Nanobody variants against methionine sulfoxide reductase MsrB

The target, peptide methionine sulfoxide reductase MsrB: MNTYIKYFTPVVLVGGLIFWTISTADTKSPEITANNNDHTSMTEPNSEYKRPSEEELRDRLSPMQFQVACNEGTEPAFRNEYWDNKKPGIYVDVISGKPLFSSIHKYDSGTGWPSFWKPIDEGEIVEEVDNSSFMTRTEVSSKTGETHLGHVFPDGPKPSGLRYCINSAALRFIPVEDLEARGYGKYLPLFDKPEKKAE

The starting binder, a 121-residue nanobody: EVQLVESGGGLVQPGGSLRLSCAASGFTVSSYLTAWYRQAPGKGRELVAGIDPDGYKFYADSVKGRFTISRDNAKNTLYLQMNSLRPEDTAVYYCAAFEQEPDTMSAKFHWGQGTLVTVSS

Here is the predicted structure of the unmutated complex.
Amino acid sequence: MNTYIKYFTPVVLVGGLIFWTISTADTKSPEITANNNDHTSMTEPNSEYKRPSEEELRDRLSPMQFQVACNEGTEPAFRNEYWDNKKPGIYVDVISGKPLFSSIHKYDSGTGWPSFWKPIDEGEIVEEVDNSSFMTRTEVSSKTGETHLGHVFPDGPKPSGLRYCINSAALRFIPVEDLEARGYGKYLPLFDKPEKKAE
Amino acid sequence: EVQLVESGGGLVQPGGSLRLSCAASGFTVSSYLTAWYRQAPGKGRELVAGIDPDGYKFYADSVKGRFTISRDNAKNTLYLQMNSLRPEDTAVYYCAAFEQEPDTMSAKFHWGQGTLVTVSS
Repeated sequence: MNTYIKYFTPVVLVGGLIFWTISTADTKSPEITANNNDHTSMTEPNSEYKRPSEEELRDRLSPMQFQVACNEGTEPAFRNEYWDNKKPGIYVDVISGKPLFSSIHKYDSGTGWPSFWKPIDEGEIVEEVDNSSFMTRTEVSSKTGETHLGHVFPDGPKPSGLRYCINSAALRFIPVEDLEARGYGKYLPLFDKPEKKAE
Repeated sequence: EVQLVESGGGLVQPGGSLRLSCAASGFTVSSYLTAWYRQAPGKGRELVAGIDPDGYKFYADSVKGRFTISRDNAKNTLYLQMNSLRPEDTAVYYCAAFEQEPDTMSAKFHWGQGTLVTVSS
């Protein structure tokens, strides 16, 4: 059986250290727009939602968020914002603000990315067959934001049997205590009765 | 051919210390993301600590400040220093190597057979 050990580190070895600071002045204009500081400006979209232009997204999103959400990048395992987040709340689309996942469906997959056994709304998840590796995978993206999220695998826990393996950089977390103030109060009932955690 | 062999487990009193070792063969530990996982009776396997090829270390919240991961590349060995042990640290501890293809979330895990740590008075 072939091994892929030789491909494990190429991105890590060289790429990571260099240009987060190539132009610290250039980070000035949108400084906190897209990072962890999103607030009331990002709310759940209505039926009139219009996806921002690529230029607006570059100004609003961090480089990692843009690379993941817009260019199908993958952030490093165990080195991302939400892989170990255990707080109750929802994860919304970093581009559109559309709710995608809930903490009640989040579980520890051991893989170093946030993992969910189902989305909040399956109609918002777009699946596409991905043959870019030597095994077939199913890429997942969002419908409203057209955001690359990650992949779904059939090795997840009951009841779904699915593992949605999602980049943190495609998501923004809203804790339960902030849902009402941030315009997501209609999702509070998700937290009124516990659902079984996947095992 | 990849093999991981854990050692160093045993019985220890609360507040005590143990050092676990994971001898690797068939690969170079510094080329993989390597980690310690543990499994307590009746529970799933959970991450304890890891170190990636460029030396970035990460820990479960429950062990931060008490456990330290390290590796010795000359001996091709991964270590876990466990201090201030608590009864809830009782588990079988597994060494793992995380083989990931570039730009993918799909990963193949290589596991050791485990070493038992019991923290009890």

Numbering runs sequentially along each chain and follows no antibody scheme. The structures and binding effects are all computed rather than measured, and may be mistaken.

The site has two main parts. One is a target loop carrying F78, R79 and W83. Binder L47 and F58 lie against its aromatic surface, while binder D52 and D54 form salt bridges to target R79, with binder Y56 alongside. The other is a pocket where target loop residues T74, W113 and N167 meet strand residues G150, C165 and I166. CDR3 places M105 there, with neighbouring T104 against target R137. Elsewhere, binder Y37 hydrogen-bonds to the backbone of target G110, and parts of CDR2 and CDR3 touch the target's N-terminal segment.

Each variant is built on and compared with the baseline, the best design so far, which is initially the starting binder.

1. With L33F, predicted binding goes down. In CDR1, L33 only grazes target F78, whereas the phenylalanine rests against both A77 and F78. The binder shifts, however, so that its M105 loses target G150 and I166 and its P102 leaves target Y7. The larger ring probably gains its local contact at the expense of the fit of CDR3. The baseline keeps L33.

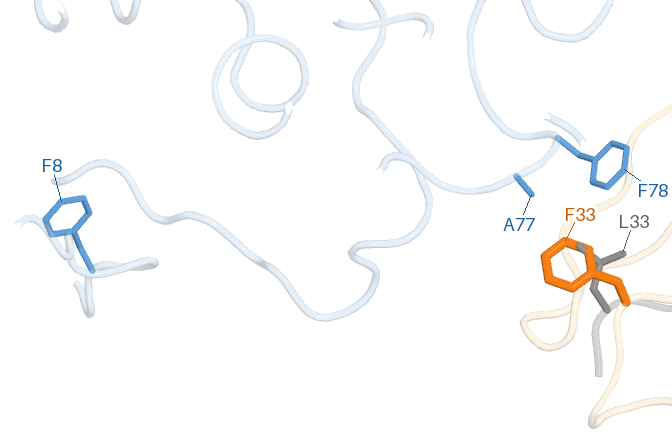
L33F is shown with the old side chain in gray, the new one in orange, and target F8, A77 and F78 in blue. Only one of the repeated predictions is pictured each time, with dashes for its possible hydrogen bonds; a bond that most other predictions lack is treated as absent in the text.

2. Under F58P/E101V/M105P, predicted binding is severely impaired. In the baseline, F58 in CDR2 touches target F78, E101 in CDR3 touches target Y4, and M105 fills the pocket. The variant cannot be placed reliably on the target, so there are no new contacts to read. Prolines in both parts of the interface could remove packing and distort the backbone, but no single mutation can be blamed. The baseline stands.

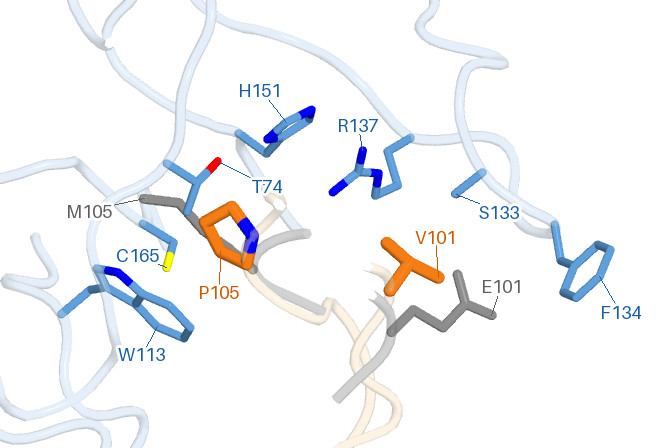
M105P and E101V are shown with target residues including T74, W113, R137, H151 and C165.

3. Introduced into this binder, M105N/S106D is a predicted improvement. Methionine made broad packing contacts in the pocket. The shorter asparagine still lies against target W113 and C165, and adds side-chain hydrogen bonds to H151 and N167 and a backbone hydrogen bond to H151. Next door, binder S106 touched target M135, while D106 lies against F153 and forms a salt bridge with R137. As the binder resettles, its F98 gains target A77, T111 and W113, and its P102 leaves Y7. The pocket and its basic rim appear to reward polar partners, although this variant cannot divide the credit. Both mutations enter the baseline.

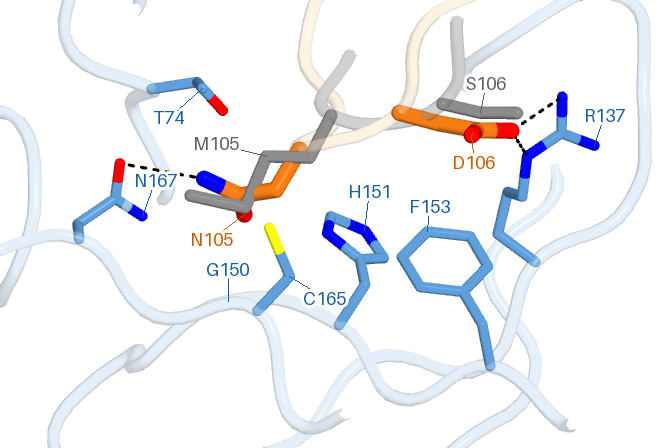
M105N and S106D are shown with target residues including R137, H151, F153, C165 and N167.

4. The F98L/N105Q variant shows essentially unchanged predicted binding. Binder F98 in CDR3 contacted target A77, F78, T111 and W113, while leucine only brushes F78. Glutamine at 105 retains a hydrogen bond to target H151, bonds to the backbones of H151 and C165, and reaches T74. With the accompanying movement, binder D103 gains hydrogen bonds to target T74 and R137, but binder T104 leaves H151 and D106 loses its salt bridge. Gains and losses may simply cancel. Neither mutation is carried forward.

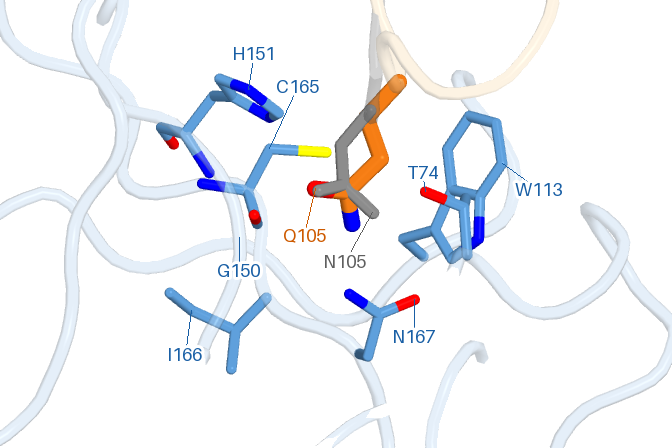
N105Q is shown with target residues including T74, W113, H151, C165 and N167.

5. The binder is changed by F109N, and what follows is a predicted impairment. F109 in CDR3 rests on target T111, whereas asparagine finds no lasting partner. The binder also moves, and its F98 comes away from target A77, F78 and T111. This suggests that the ring at 109 helps position its neighbours as well as making a contact of its own. F109 stays.

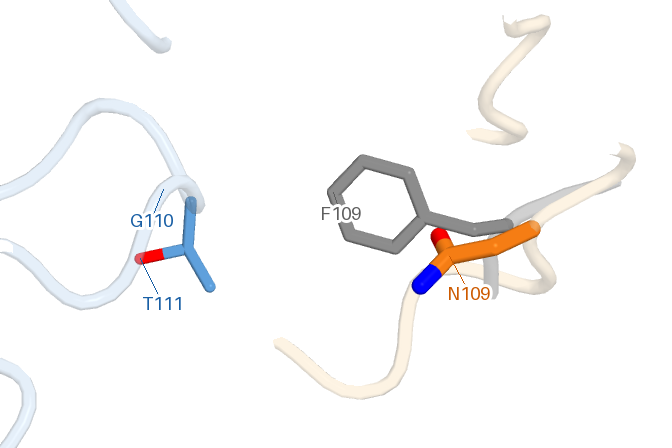
F109N is shown with target G110 and T111.

6. With E101P/N105M, modelled binding falls. Binder E101 had only a glancing contact with target R137, and proline has no steady one. Methionine returns to the pocket against target T74, W113, C165, I166 and N167, but without the hydrogen bonds of asparagine, and binder T104 slips off target H151. Losing those polar interactions is a plausible cause, though the proline may also alter the loop. The baseline is unchanged.

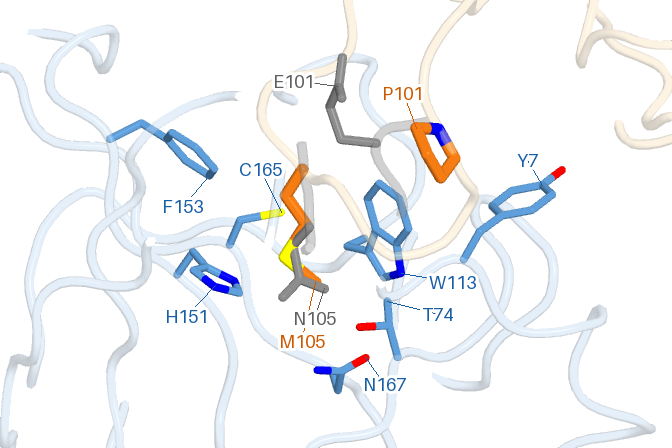
N105M and E101P are shown with target residues including T74, W113, H151, C165 and N167.

7. Under L33F/F58P/N105M, computed binding is greatly impaired. Binder position 33 touches target F78 with either side chain. Proline at 58 keeps target W83 but gives up F78, and methionine at 105 again trades hydrogen bonds for wider packing. Binder F98 also loses target T111, and T104 loses H151. Weakening the aromatic patch and the pocket together probably accounts for the size of the drop, and none of these mutations is kept.

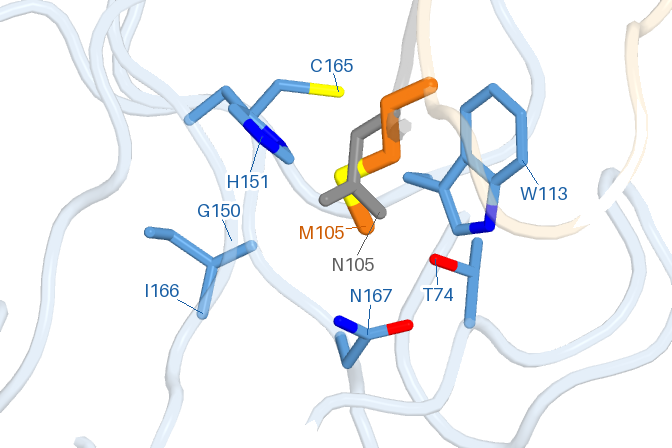
N105M is shown with target T74, W113, G150, H151, C165, I166 and N167.

8. Introduced into the baseline, Y56D/F98H is a large predicted setback. Y56 in CDR2 lay along target R79, and binder F98 lay against A77, F78, T111 and W113. No dependable arrangement of the complex emerges for the variant, so any explanation rests on chemistry. Aspartate removes a broad surface from beside the arginine and adds charge near binder D52 and D54, while histidine makes a hydrophobic contact more polar. Either could be costly, and both are dropped.

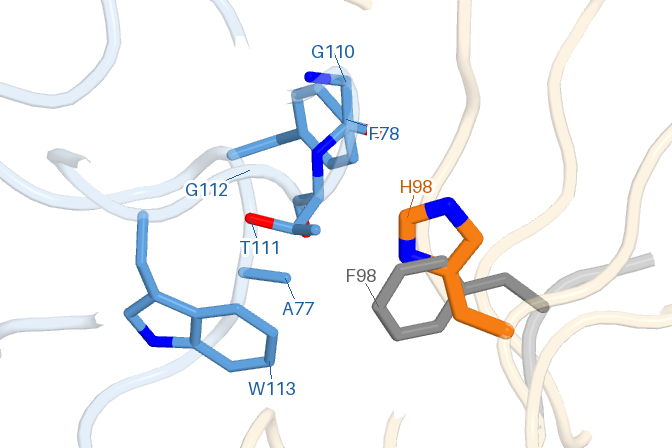
F98H is shown with target A77, F78, G110, T111, G112 and W113.

9. The N105Y variant shows sharply reduced predicted binding. Asparagine sat against target W113 and C165 and hydrogen-bonded to H151 and N167. Tyrosine does none of this and merely skims M135, R137 and F153 at the rim. The disturbance spreads, separating binder L33 from target F78, F98 from T111, and T104 from H151. As a single mutation, this shows how sensitive position 105 is, most likely because the pocket cannot take so large a ring. N105 remains.

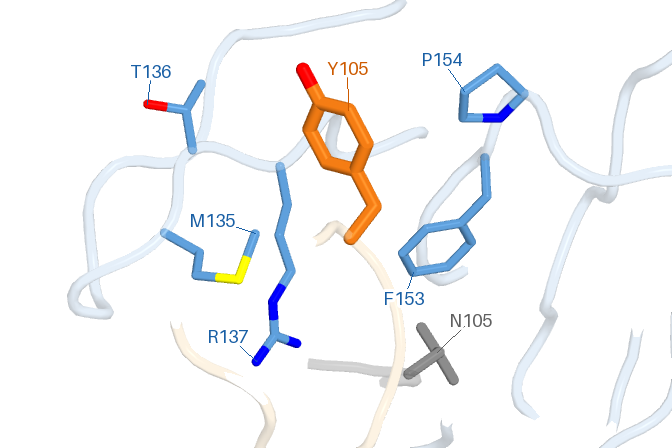
N105Y is shown with target M135, T136, R137, F153 and P154, with the old binder laid onto the new pose.

10. The binder is changed by D52I/F58V/T104A, and the predicted result is severe impairment. Isoleucine at 52 cannot replace the salt bridge to target R79 and makes only marginal contact with A77 and R79. Valine at 58 reaches target F78 but no longer W83. Alanine at 104 scarcely meets target R137, where threonine lay against both R137 and H151. Binder F98 also loses W113 as the complex adjusts. Each mutation removes something, so their shares are unresolved, and the baseline holds.

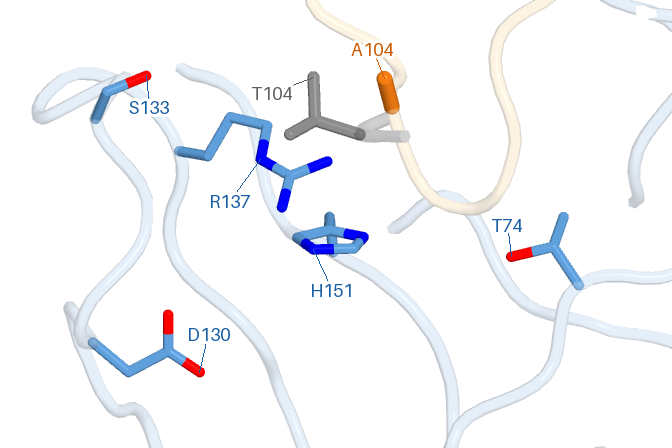
T104A is shown with target T74, D130, S133, R137 and H151.

11. With T104L, predicted binding stays about where it was. Leucine lies against target R137 and H151 just as threonine does, and a shift lets the backbone of binder D103 hydrogen-bond to target T74. Position 104 evidently has room for a larger side chain, and its hydroxyl seems dispensable in this setting. With no clear gain, the baseline keeps threonine.

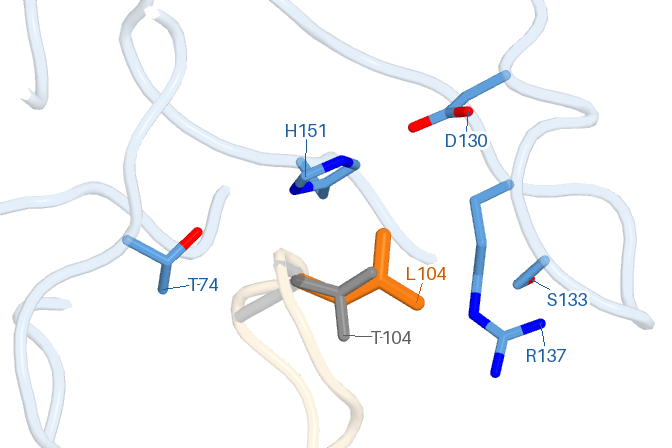
T104L is shown with target T74, D130, S133, R137 and H151, with the old binder superposed on the new pose.

12. Under L33F/F58P, predicted binding is impaired. Phenylalanine at 33 touches target F78, as leucine already did, while proline at 58 retains W83 and loses F78. That lost aromatic contact is a likely cost, although L33F was unfavorable by itself in variant 1. The drop is smaller than in variant 7, which differs only by also carrying N105M, so the comparison favors asparagine over methionine in the pocket. The baseline stays as it is.

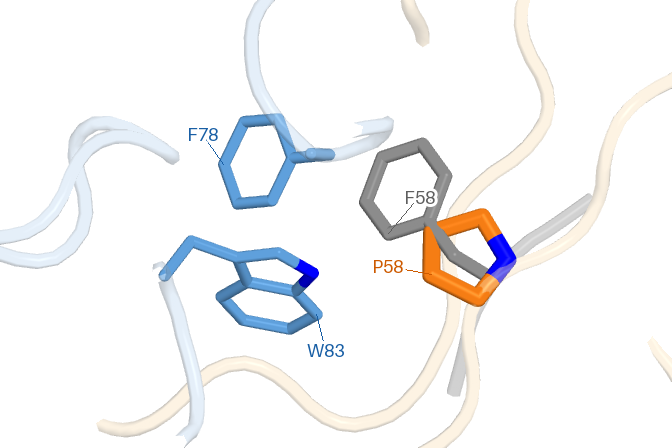
F58P is shown with target F78 and W83.

13. Introduced together, Y56E/N105G is a major setback for predicted binding. The mutations remove the ring that lay against target R79 and the amide that bonded to target H151 and N167. The variant has no trustworthy docked position. Glycine would presumably leave the pocket empty and loosen CDR3, while glutamate would add to an already acidic CDR2. Their effects cannot be separated here, and neither is retained.

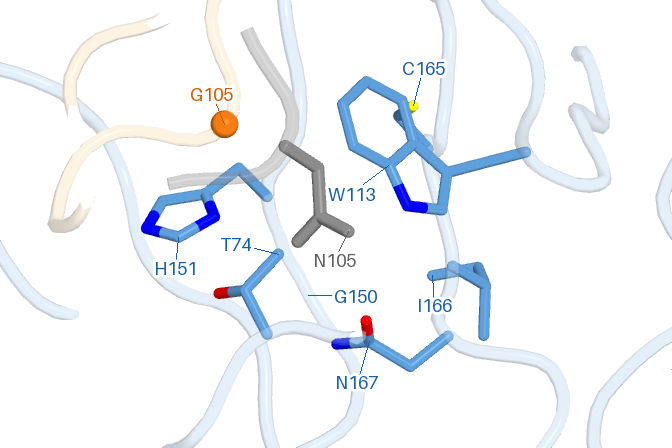
N105G is shown with target residues including W113, H151, C165 and N167, with the variant laid onto the earlier design's pose.

14. The Y56D/T104E variant shows much weaker predicted binding. Binder Y56 and T104 rested on target R79 and R137 respectively, with T104 also touching H151. Acids might seem natural partners for these arginines, yet the binder's placement becomes too uncertain to assign contacts. Both arginines already have acidic partners, so extra charge may crowd them while sacrificing packing. Variants 8, 13 and 14 all put an acid at 56 and all fare badly, though always alongside another mutation. The baseline is kept.

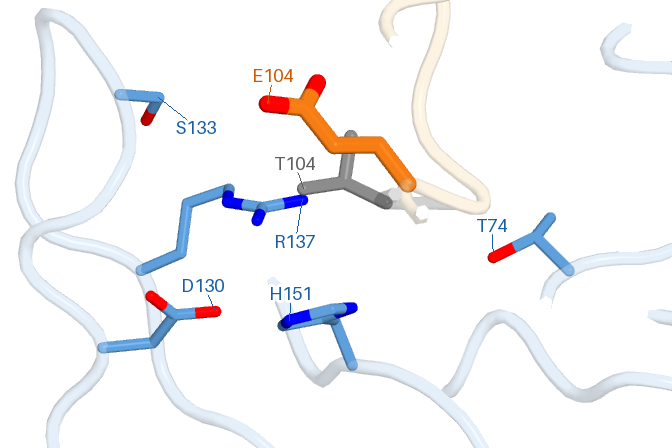
T104E is shown with target T74, D130, S133, R137 and H151.

15. The binder is changed by A107V, and what follows is a predicted enhancement. Alanine at this CDR3 position had no persistent target contact, whereas valine reaches W113. The binder readjusts, so that its D103 backbone bonds to target T74, and N105 exchanges its bond to N167 for one to the backbone of C165. Binder F98 lets go of target A77 and W113. A compact hydrophobic group against the indole plausibly outweighs those losses, and V107 joins the baseline.

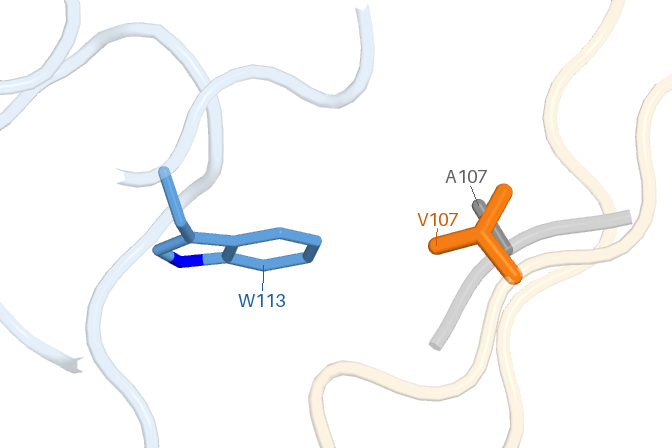
A107V is shown with target W113.

16. With E101P/D103G, binding is predicted to go down. In the current baseline, binder E101 forms a salt bridge with target R137, and the D103 backbone bonds to target T74. Proline makes no stable contact, and glycine only grazes T74. The binder moves and its D106 also loses its salt bridge to R137. Taking these partners from the arginine without evident compensation probably explains the decline. The baseline does not change.

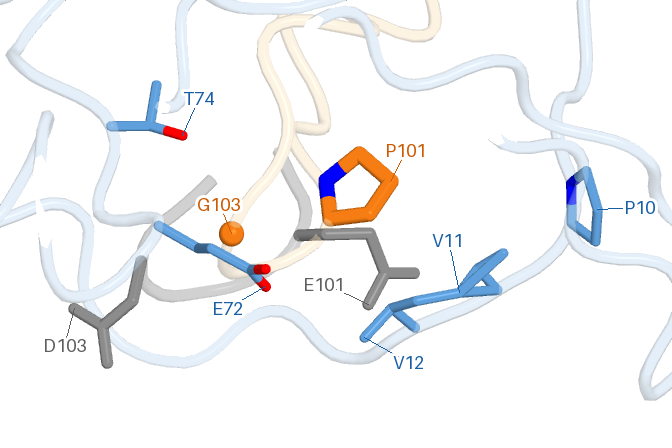
D103G and E101P are shown with target P10, V11, V12, E72 and T74, with the old binder laid onto the new pose.

17. Under F98L/E101P/D103G, predicted binding is improved. Leucine at 98 keeps target F78 but gives up T111, and the salt bridges from binder 101 and 106 to target R137 are again lost. This time, however, G103 keeps the backbone hydrogen bond to target T74, and binder T104 gains a hydrogen bond to R137. Binder N105 releases the backbone of target C165, recovering its bond to N167 and its own backbone bond to H151. Only F98L separates this from variant 16, so it makes the difference in this background, although it brought no net gain alongside N105Q in variant 4. The smaller side chain may let the altered loop settle better into the pocket. All three mutations are carried forward.

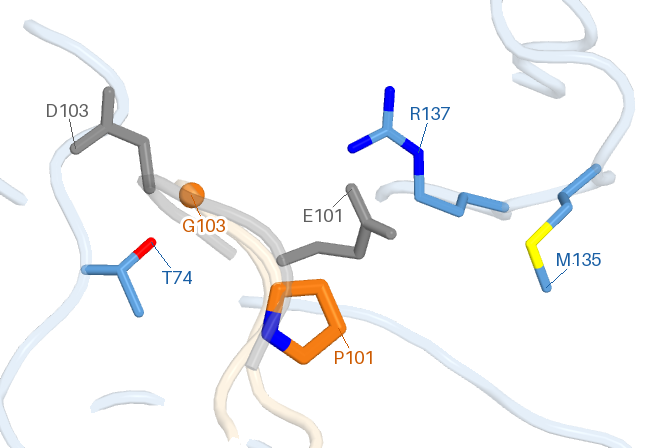
D103G and E101P are shown with target T74, M135 and R137.

The best design overall is variant 17, which carries F98L/E101P/D103G/M105N/S106D/A107V relative to the start. It is predicted to bind far better than the starting binder, and its interface is modelled with confidence.

Its sequence: EVQLVESGGGLVQPGGSLRLSCAASGFTVSSYLTAWYRQAPGKGRELVAGIDPDGYKFYADSVKGRFTISRDNAKNTLYLQMNSLRPEDTAVYYCAALEQPPGTNDVKFHWGQGTLVTVSS

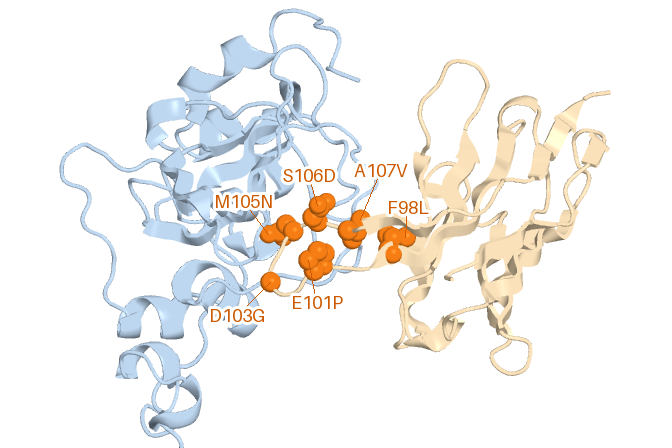
The whole final complex is shown with the target in pale blue, the binder in pale orange, and the side chains that differ from the start as orange spheres.

In the pocket, the predictions favor a modest polar side chain at binder 105. Asparagine fits against target W113 and C165 while hydrogen-bonding to H151 and N167, and glutamine may be tolerated. Around it they favor valine at 107 against target T111 and W113, and threonine or leucine at 104 against R137 and H151. Aspartate at 106, never tested alone, ends up beside target F153 in a salt bridge with R163. Proline at 101 and glycine at 103 are favored as a pair only with leucine at 98, so this loop is best judged as a unit.

On the other side of the site, the predictions favor hydrophobic cover for target F78 and W83 from binder L33, L47, F58 and L98. They also favor keeping binder D52, D54 and the ring of Y56 around target R79. They argue directly against tyrosine at 105, phenylalanine at 33 and asparagine at 109. With less certainty, because the mutations came in combinations, they also disfavor acids at 56, proline or valine at 58, and proline or glycine at 105.